Side-chain swaps in a minibinder against a goby 3CxxC-type domain-containing protein

The starting design is a 66-residue minibinder that lays its first helix and a loop against strands and neighbouring loops of the target, a 3CxxC-type domain-containing protein from Gobiidae.

Starting design: PVDFDFEGMSLFEQFFEAFFYAMNTNPGLIEEFFRQQGIDYDPDDIYFDDYSDDTKRAFIEFIQSQ

Target: DTMEWTPIFQSQASPYTQGDNWQLLFDDTIVEDQTAGWEQYIRRTVASFRCSLCKRTWPSNRVTVLFHFYLDNNTHQGTVKVRRYRQNCKRCTNAPMEQPRVRDENVAILMENLVKNIRKKCYHETFDEVPREYMGVEVDSPHEPAHCEAEINVSQCNVSKKHGTQHVCFLL

A model of the two together, with the target as the first chain:
């Protein structure tokens, strides 16, 4: 089942945010280009979808989650904007794009990695730990532009070599 | 062996749980299972409703034995 993303985020972030107020908002309008002043963090995770038309269910280990985040040091307000990329049913004509359902254990890993990125970018911490990866299917070649772009940017990334932005690419 | 708590779950729900567990922990097991079954498996075209009850049961047992 799903758990609220905001409580998990705030629980994990609060020890490190020095009393700044942080909020997490879902915003499907953010895009993979850096918005002036905002940091970007992209991850892939495992999730499931259900077609609202035919009710079929499918999983995916190539679900992209985009984070934009920013700390306003003048007001002590931090904001995270989250976009979960949608998919639609391949069996229905004109199937609508569906929101992914991300299980609690996957959310926890996403938030752990996001908080590490906030600590590094907004609080200027340095640490040697490799971000915890959500285990997925090894991707041999992305066939979608978003996946290709993520892999190109990740030569400095940890174990999968998919991060400056902490990506892991997966084959569907 | 993997111990699932399937109380109150339909076969479809049990299959979903086992499949999702494998995707999260070792997706190669999914490929191995379908290879053993002689069923074509396309990770880009997975619809749970397309698998027979016998296939679902066999998959669950396979994952539990890992």
């Amino acid at each position: 089942d799903t758990m609220e993303w905001t409580p998990i985020f705030q629980s994990q972030a609060s020890p490190y945010t020095q009393g700044d107020n942080w909020q997490l908002l879902f915003d499907d309008t953010i895009v993979e280009d850096q918005t002036a002043g905002w940091e970007q963090y992209i991850r892939r995770t495992v999730a499931s979808f259900r077609c609202s038309l035919c009710k079929r269910t499918w999983p995916s280990n190539r679900v992209t989650v985009l984070f934009h985040f920013y700390l306003d040091n003048n007001t002590h307000q931090g904001t995270v904007k989250v976009r979960r990329y949608r998919q639609n049913c391949k069996r229905c004509t004109n199937a609508p794009m569906e929101q992914p359902r991300v299980r609690d254990e996957n959310v926890a890993i996403l938030m752990e990695n996001l908080v590490k990125n906030i600590r590094k970018k907004c609080y200027h911490e340095t640490f040697d730990e490799v971000p915890r990866e959500y285990m997925g299917v090894e991707v041999d070649s992305p066939h979608e532009p978003a996946h290709c772009e993520a892999e190109i940017n990740v030569s400095q990334c940890n174990v999968s070599k998919k991060h400056g932005t902490q990506h892991v690419c997966f084959l569907l | 062996p993997v111990d699932f708590d399937f109380e109150g779950m339909s076969l479809f729900e049990q299959f979903f749980e086992a499949f999702f567990y494998a995707m999260n922990t070792n997706p190669g097991l999914i490929e191995e299972f379908f290879r053993q079954q002689g069923i074509d498996y396309d990770p880009d075209d997975i619809y749970f409703d397309d698998y027979s009850d016998d296939t679902k049961r066999a998959f669950i047992e396979f994952i539990q034995s890992q």

The binder's helix brings Phe16, Phe19, Phe20 and Met23 onto a target surface that includes Val46, Ser48, Thr57 and Pro59. In the binder's loop, Phe48 pairs its backbone with target Thr57, Tyr47 lies against target Trp58, and aspartates meet target Arg62 and Arg91. All structures and binding changes here are computed, with nothing measured at the bench. Each round modifies the best design so far, the template, and is judged against it.

1. The swaps p.Asn24Phe and p.Phe48Asn replace an asparagine touching target Val46 and a ring covering target Thr57 and Pro59. Predicted binding is much weaker. No reliable pose emerges, so either added helix bulk or the lost loop ring could be responsible.

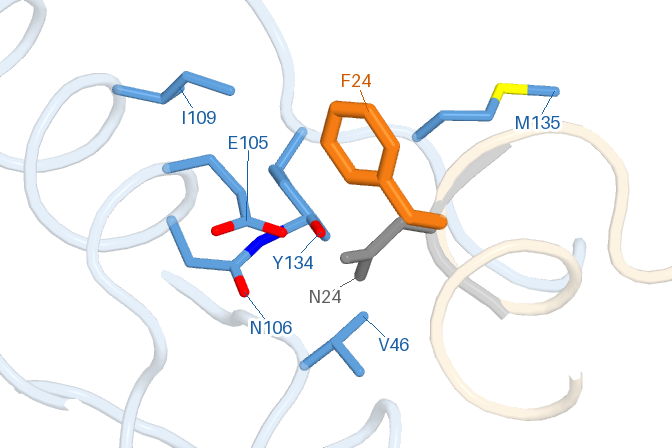
The p.Asn24Phe variant is laid onto the template's pose near target Val46 and Asn106, with the old side chain gray, the new orange and target residues blue. The close-ups each come from a single predicted structure, whose polar contacts are dashed; the text counts only contacts that most of the models share.

2. In p.Asp44Asn with p.Tyr47Phe, the original aspartate forms a salt bridge with target Arg62, and the tyrosine hydrogen-bonds to the backbone of target Lys90. The pair is computed to be strongly unfavorable. The binder cannot be placed with confidence, perhaps for want of the charge, the hydroxyl or both.

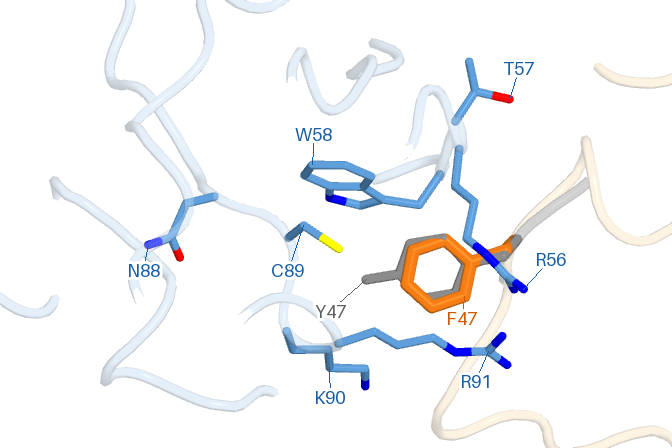
The p.Tyr47Phe swap is shown with target Arg56, Trp58, Lys90 and Arg91.

3. Next, p.Asn24Leu and p.Phe48Val revisit the contacts with target Val46 and with target Thr57 and Pro59, respectively. They are expected to reduce affinity sharply. Both new residues are hydrophobic, so their shapes may fit poorly, but there is no dependable pose to inspect.

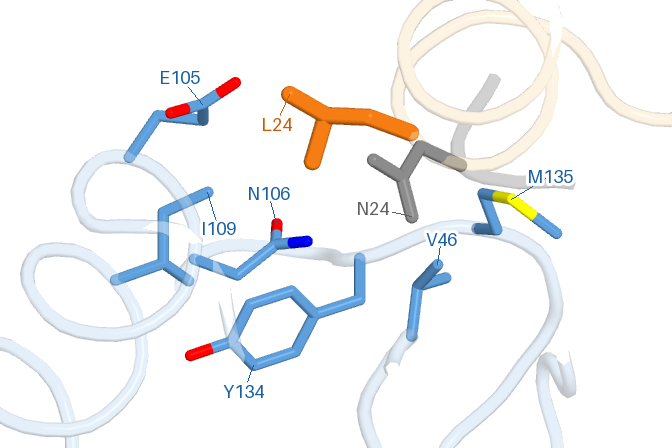
The p.Asn24Leu swap appears with target Val46, Asn106 and Ile109.

4. This round combines p.Phe16Ile and p.Thr25Glu in the first helix, where the phenylalanine rests against target Ser48 and Thr57 and the threonine grazes target Met135. Predicted binding is much stronger, and this becomes the template. Ile16 only brushes target Arg103 and Glu25 has no lasting partner, but the binder shifts and its Phe20 reaches target Pro59. Removing a bulky ring may let the helix seat better, though neither swap is tested alone.

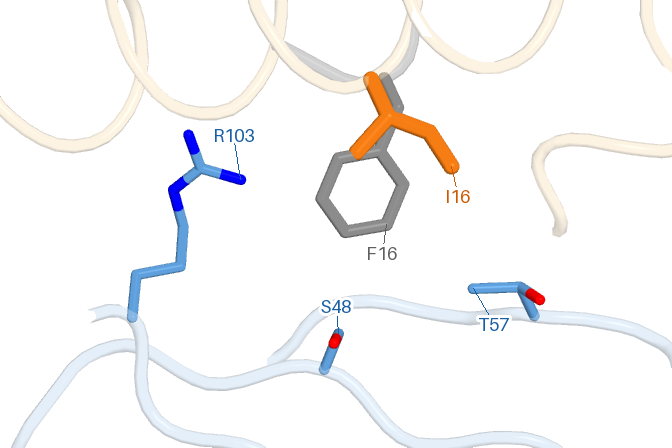
The p.Phe16Ile swap is drawn with target Ser48, Thr57 and Arg103.

5. The swaps p.Asn24Leu and p.Ile46Lys replace an asparagine now hydrogen-bonded to target Asn106 and an isoleucine resting on target Pro59. A large loss of affinity is expected. No trustworthy pose results; losing the hydrogen bond or putting charge against proline could each be costly.

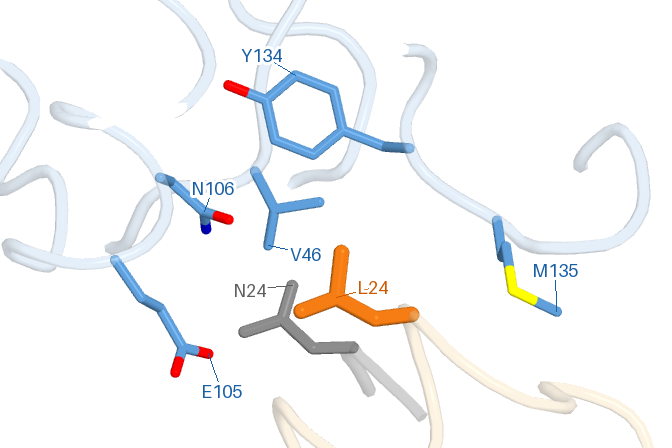
Target Val46, Asn106 and Tyr134 are shown around p.Asn24Leu.

6. Three leucines arrive with p.Phe4Leu, p.Phe20Leu and p.Met23Leu. Phe4 has no steady partner, Phe20 covers target Val46 through Ser48, Pro59 and Arg103, and Met23 touches target Val46 and Pro59 through Asn61. The set is computed to be favorable and is carried forward. Leu20 and Leu23 retain most contacts, Leu4 skims target Arg103, and binder Phe12 and Asn24 gain target Thr57 and Val46, respectively. Compact hydrophobes may let their neighbours approach more closely.

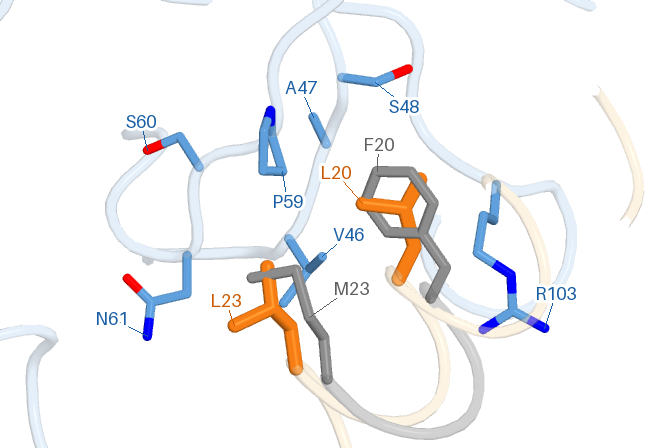
The p.Phe20Leu and p.Met23Leu swaps appear with target Val46, Pro59, Asn61 and Arg103.

7. Here p.Tyr21Ile, p.Asp44Phe and p.Phe48Asn alter residues that respectively graze target Arg103, bond through the backbone to target Lys90, and cover target Thr57 through Pro59. Predicted binding is far weaker, and the pose is uncertain. Asn48 also featured in round 1, which casts suspicion on it without isolating it.

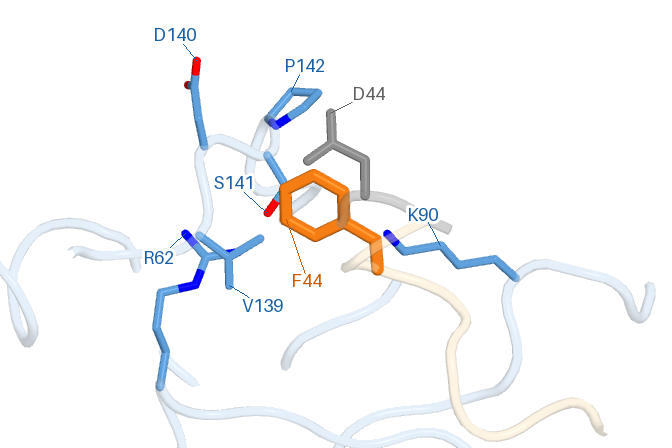
The p.Asp44Phe variant is laid onto the template's pose near target Arg62 and Lys90.

8. Of the residues changed by p.Phe6Leu, p.Ile16Glu and p.Lys56Arg, only Ile16 reaches the target, lightly, at Ser48 and Thr57. Predicted binding is essentially unchanged, so the template stays. Glu16 hydrogen-bonds to target Thr57 and pairs with target Arg101, gains perhaps offset by lost packing from binder Phe12 and Leu20.

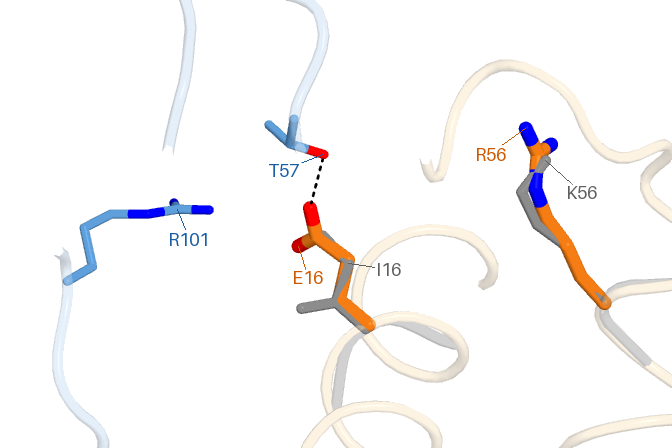
The p.Ile16Glu and p.Lys56Arg swaps are shown in the new pose with target Thr57 and Arg101.

9. The swaps p.Asn24Ser and p.Ile46Val shorten an asparagine contacting target Val46 and Asn106 and an isoleucine on target Pro59. They are expected to enhance affinity, and both enter the template. Those contacts survive, while binder Ile16 settles against target Thr57 and binder Asp44 regains its salt bridge to target Arg62. Smaller side chains plausibly allow a closer fit.

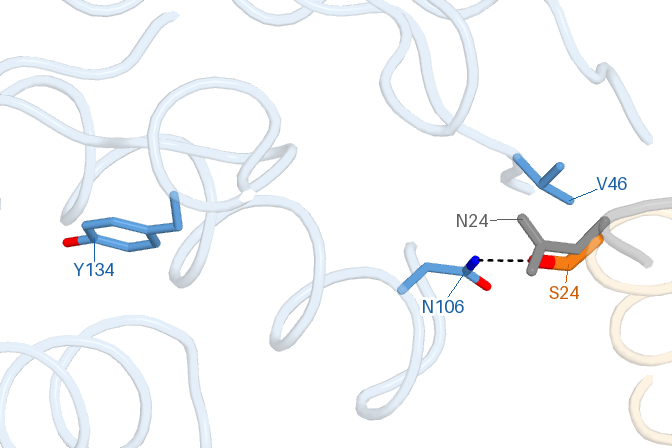
The p.Asn24Ser swap is drawn with target Val46, Asn106 and Tyr134.

10. With p.Asp44Asn and p.Phe48Leu, the changes fall on the bridge to target Arg62 and the ring over target Thr57 through Pro59. The result is computed to be neutral, and neither is kept. Leu48 preserves the backbone bond and the Pro59 contact, while Asn44 and nearby binder residues find contacts around target Val139 and Asp140. Tolerance of Asn44 here points toward the tyrosine's hydroxyl as the loss in round 2, although the templates differ.

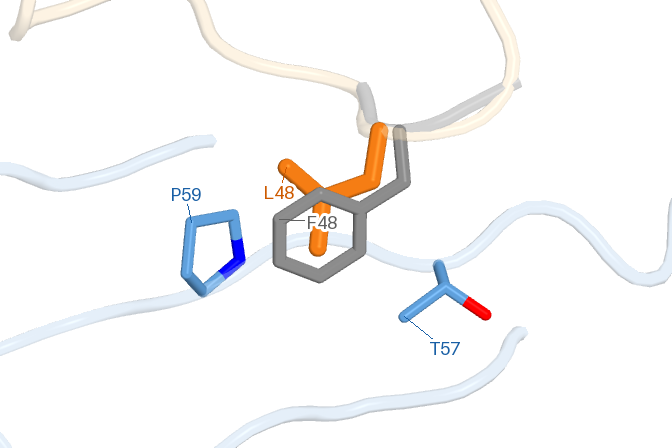
The p.Phe48Leu swap appears in the new pose with target Thr57 and Pro59.

11. Now p.Asp40Pro, at a loop position without steady target contact, accompanies p.Phe48Leu at the ring over target Thr57 through Pro59. Predicted binding holds level and the template stands. Leu48 again bonds to the target's Thr57 backbone and touches Pro59, suggesting that aromaticity is dispensable here.

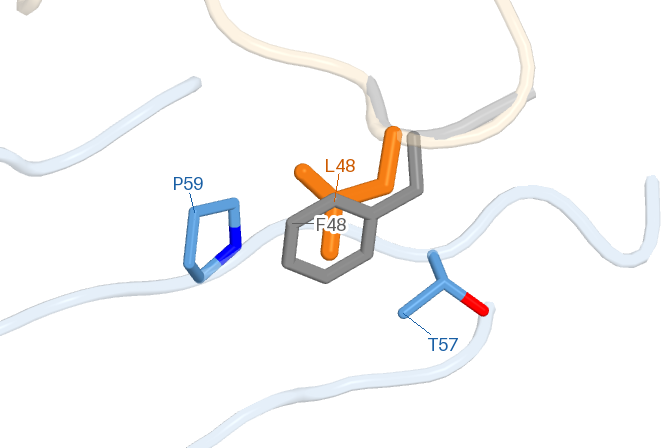
Target Thr57 and Pro59 are drawn beside p.Phe48Leu in this variant's pose.

12. The swaps p.Glu17Asp and p.Asp44Glu change the lengths of acids paired with target Arg103 and Arg62, respectively. Expected affinity is about the same, and neither is adopted. Both salt bridges persist, probably because the flexible arginines accommodate either reach.

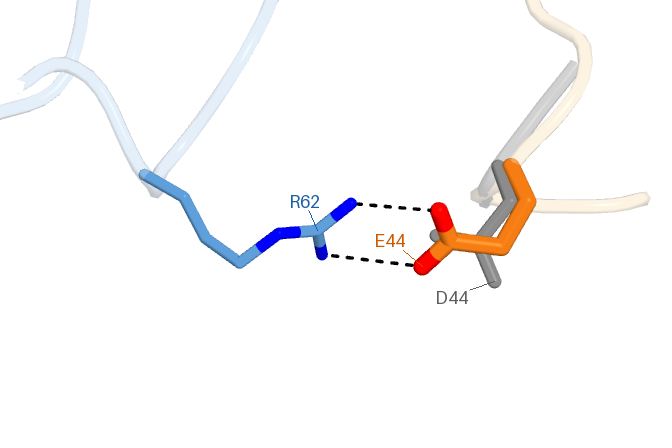
The p.Asp44Glu swap is shown with target Arg62.

13. In p.Ile16Glu with p.Ser24Ala, the outgoing isoleucine touches target Thr57, and the serine meets target Val46 and hydrogen-bonds to target Asn106. The computed effect is negligible, leaving the template in place. Glu16 engages target Ser48 and Arg101, and Ala24 still touches target Val46. The links to target Asn106 and Arg62 disappear, so they seem either modest or compensated.

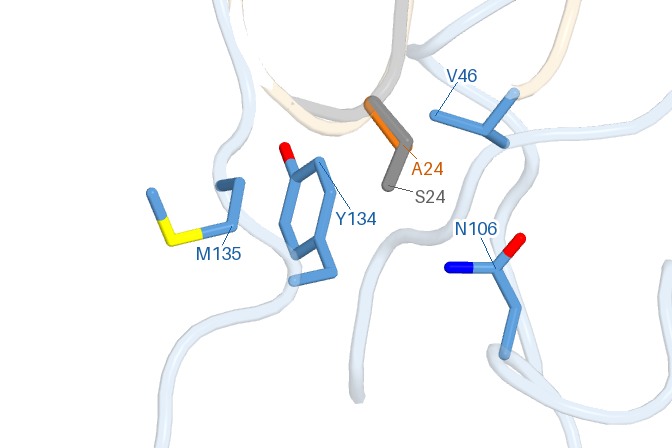
The p.Ser24Ala swap appears in the new pose with target Val46 and Asn106.

14. This round makes p.Leu20Asn, p.Gly28Asp and p.Val46Phe. Leu20 sits among target Val46 through Ser48, Pro59 and Arg103, Gly28 has no stable contact, and the binder's own Val46 touches target Pro59. The combination is computed to be highly unfavorable. Phe46 still meets Pro59, but the pose shifts, Asn20 makes only glancing contacts, and the bridge to target Arg62 breaks. Lost hydrophobic packing is a likely cause, possibly compounded by loop bulk.

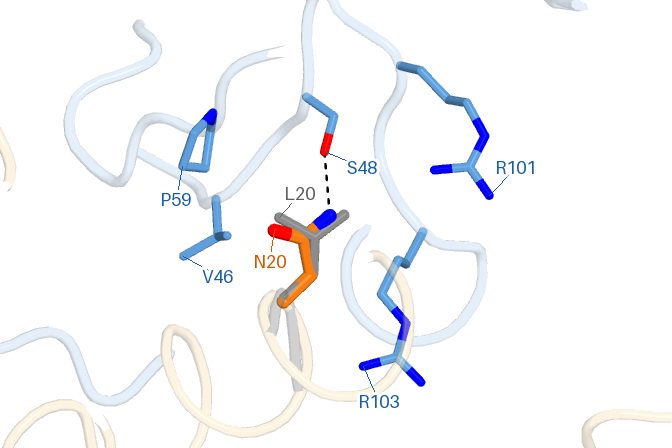
The p.Leu20Asn swap is drawn in the new pose with target Val46, Ser48, Pro59 and Arg103.

15. The swaps p.Val46Trp and p.Phe48Gly change two loop residues that lean on target Pro59. Predicted binding weakens greatly. Trp46 touches the proline, but Gly48 keeps only the backbone bond to target Thr57. A large ring nearby apparently cannot replace the missing side chain, and glycine may also loosen the loop.

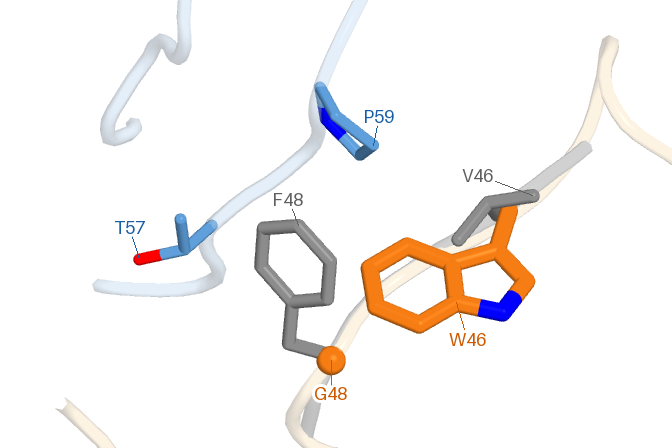
The p.Phe48Gly and p.Val46Trp swaps appear in the new pose with target Thr57 and Pro59.

16. With p.Glu17Trp and p.Phe48Val, the acid paired with target Arg103 and the ring across target Thr57 through Pro59 are replaced. This is expected to reduce affinity substantially. Trp17 touches the arginine without a salt bridge, Val48 contacts only target Thr57, and binder Ser24 loses target Asn106. Valine seems too short to reach the proline as leucine does, though the lost charge may matter too.

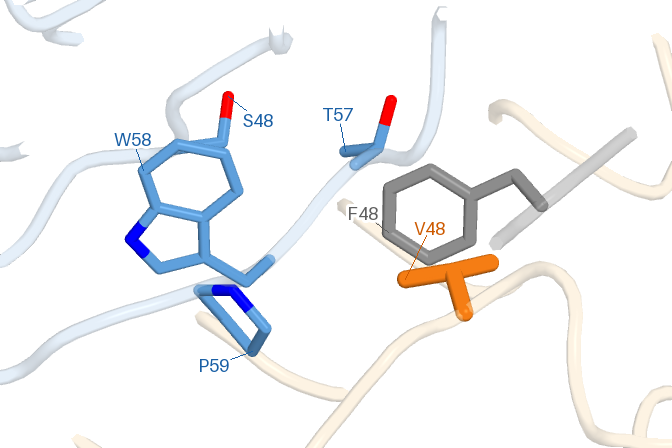
The p.Phe48Val swap is shown with target Ser48, Thr57, Trp58 and Pro59.

17. The swaps p.Ile16Asn and p.Leu20Glu replace an isoleucine on target Thr57 and the leucine between target Val46 and Pro59. Predicted binding is much weaker. Asn16 makes only faint contacts, while Glu20 bonds to target Ser48 and Arg101 but leaves target Ala47 and Pro59. The new polar bonds probably cannot repay the lost packing and the cost of stripping water from a carboxylate.

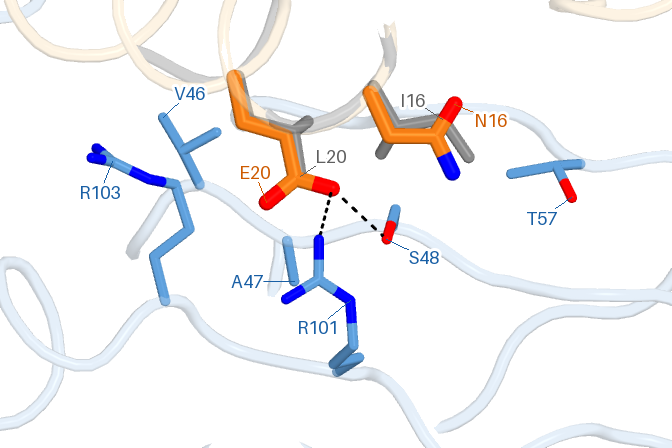
The p.Leu20Glu and p.Ile16Asn swaps appear in the new pose with target Ser48, Thr57, Arg101 and Arg103.

The best design is the template from round 9, carrying p.Phe4Leu, p.Phe16Ile, p.Phe20Leu, p.Met23Leu, p.Asn24Ser, p.Thr25Glu and p.Ile46Val. Its interface is modelled with confidence, and its predicted binding is much stronger than the starting design's.

Final design: PVDLDFEGMSLFEQFIEAFLYALSENPGLIEEFFRQQGIDYDPDDVYFDDYSDDTKRAFIEFIQSQ

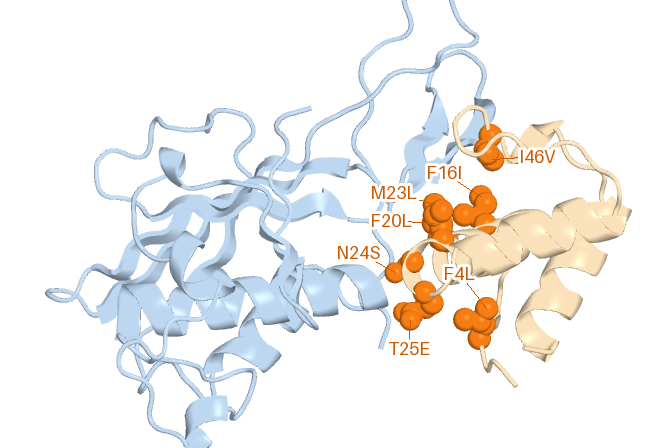
The final complex shows the target in pale blue and the binder in pale orange, with side chains that differ from the start as orange spheres.

The predictions favor compact hydrophobic packing around target Val46 and Pro59, although every preference is inferred from grouped swaps. On the binder's helix, that means leucines at 20 and 23 beside the untested Phe19, and a small serine or alanine at 24. Binder position 16 accepts isoleucine or glutamate. Polar residues at 20 and large hydrophobes at 24 appear only in designs with much weaker predicted binding.

In the binder's loop, the predictions favor valine at 46, tyrosine at 47 to reach the backbone of target Lys90, and phenylalanine or leucine at 48 to cover target Pro59 while the main chain pairs with target Thr57. They argue against lysine or aromatics at 46, and against asparagine, valine or glycine at 48. Around this core, acids suit the target's arginines: either length at binder 17 for Arg103, the untested Asp45 and Asp50 for Arg91, and a seemingly more dispensable acid at binder 44 for Arg62.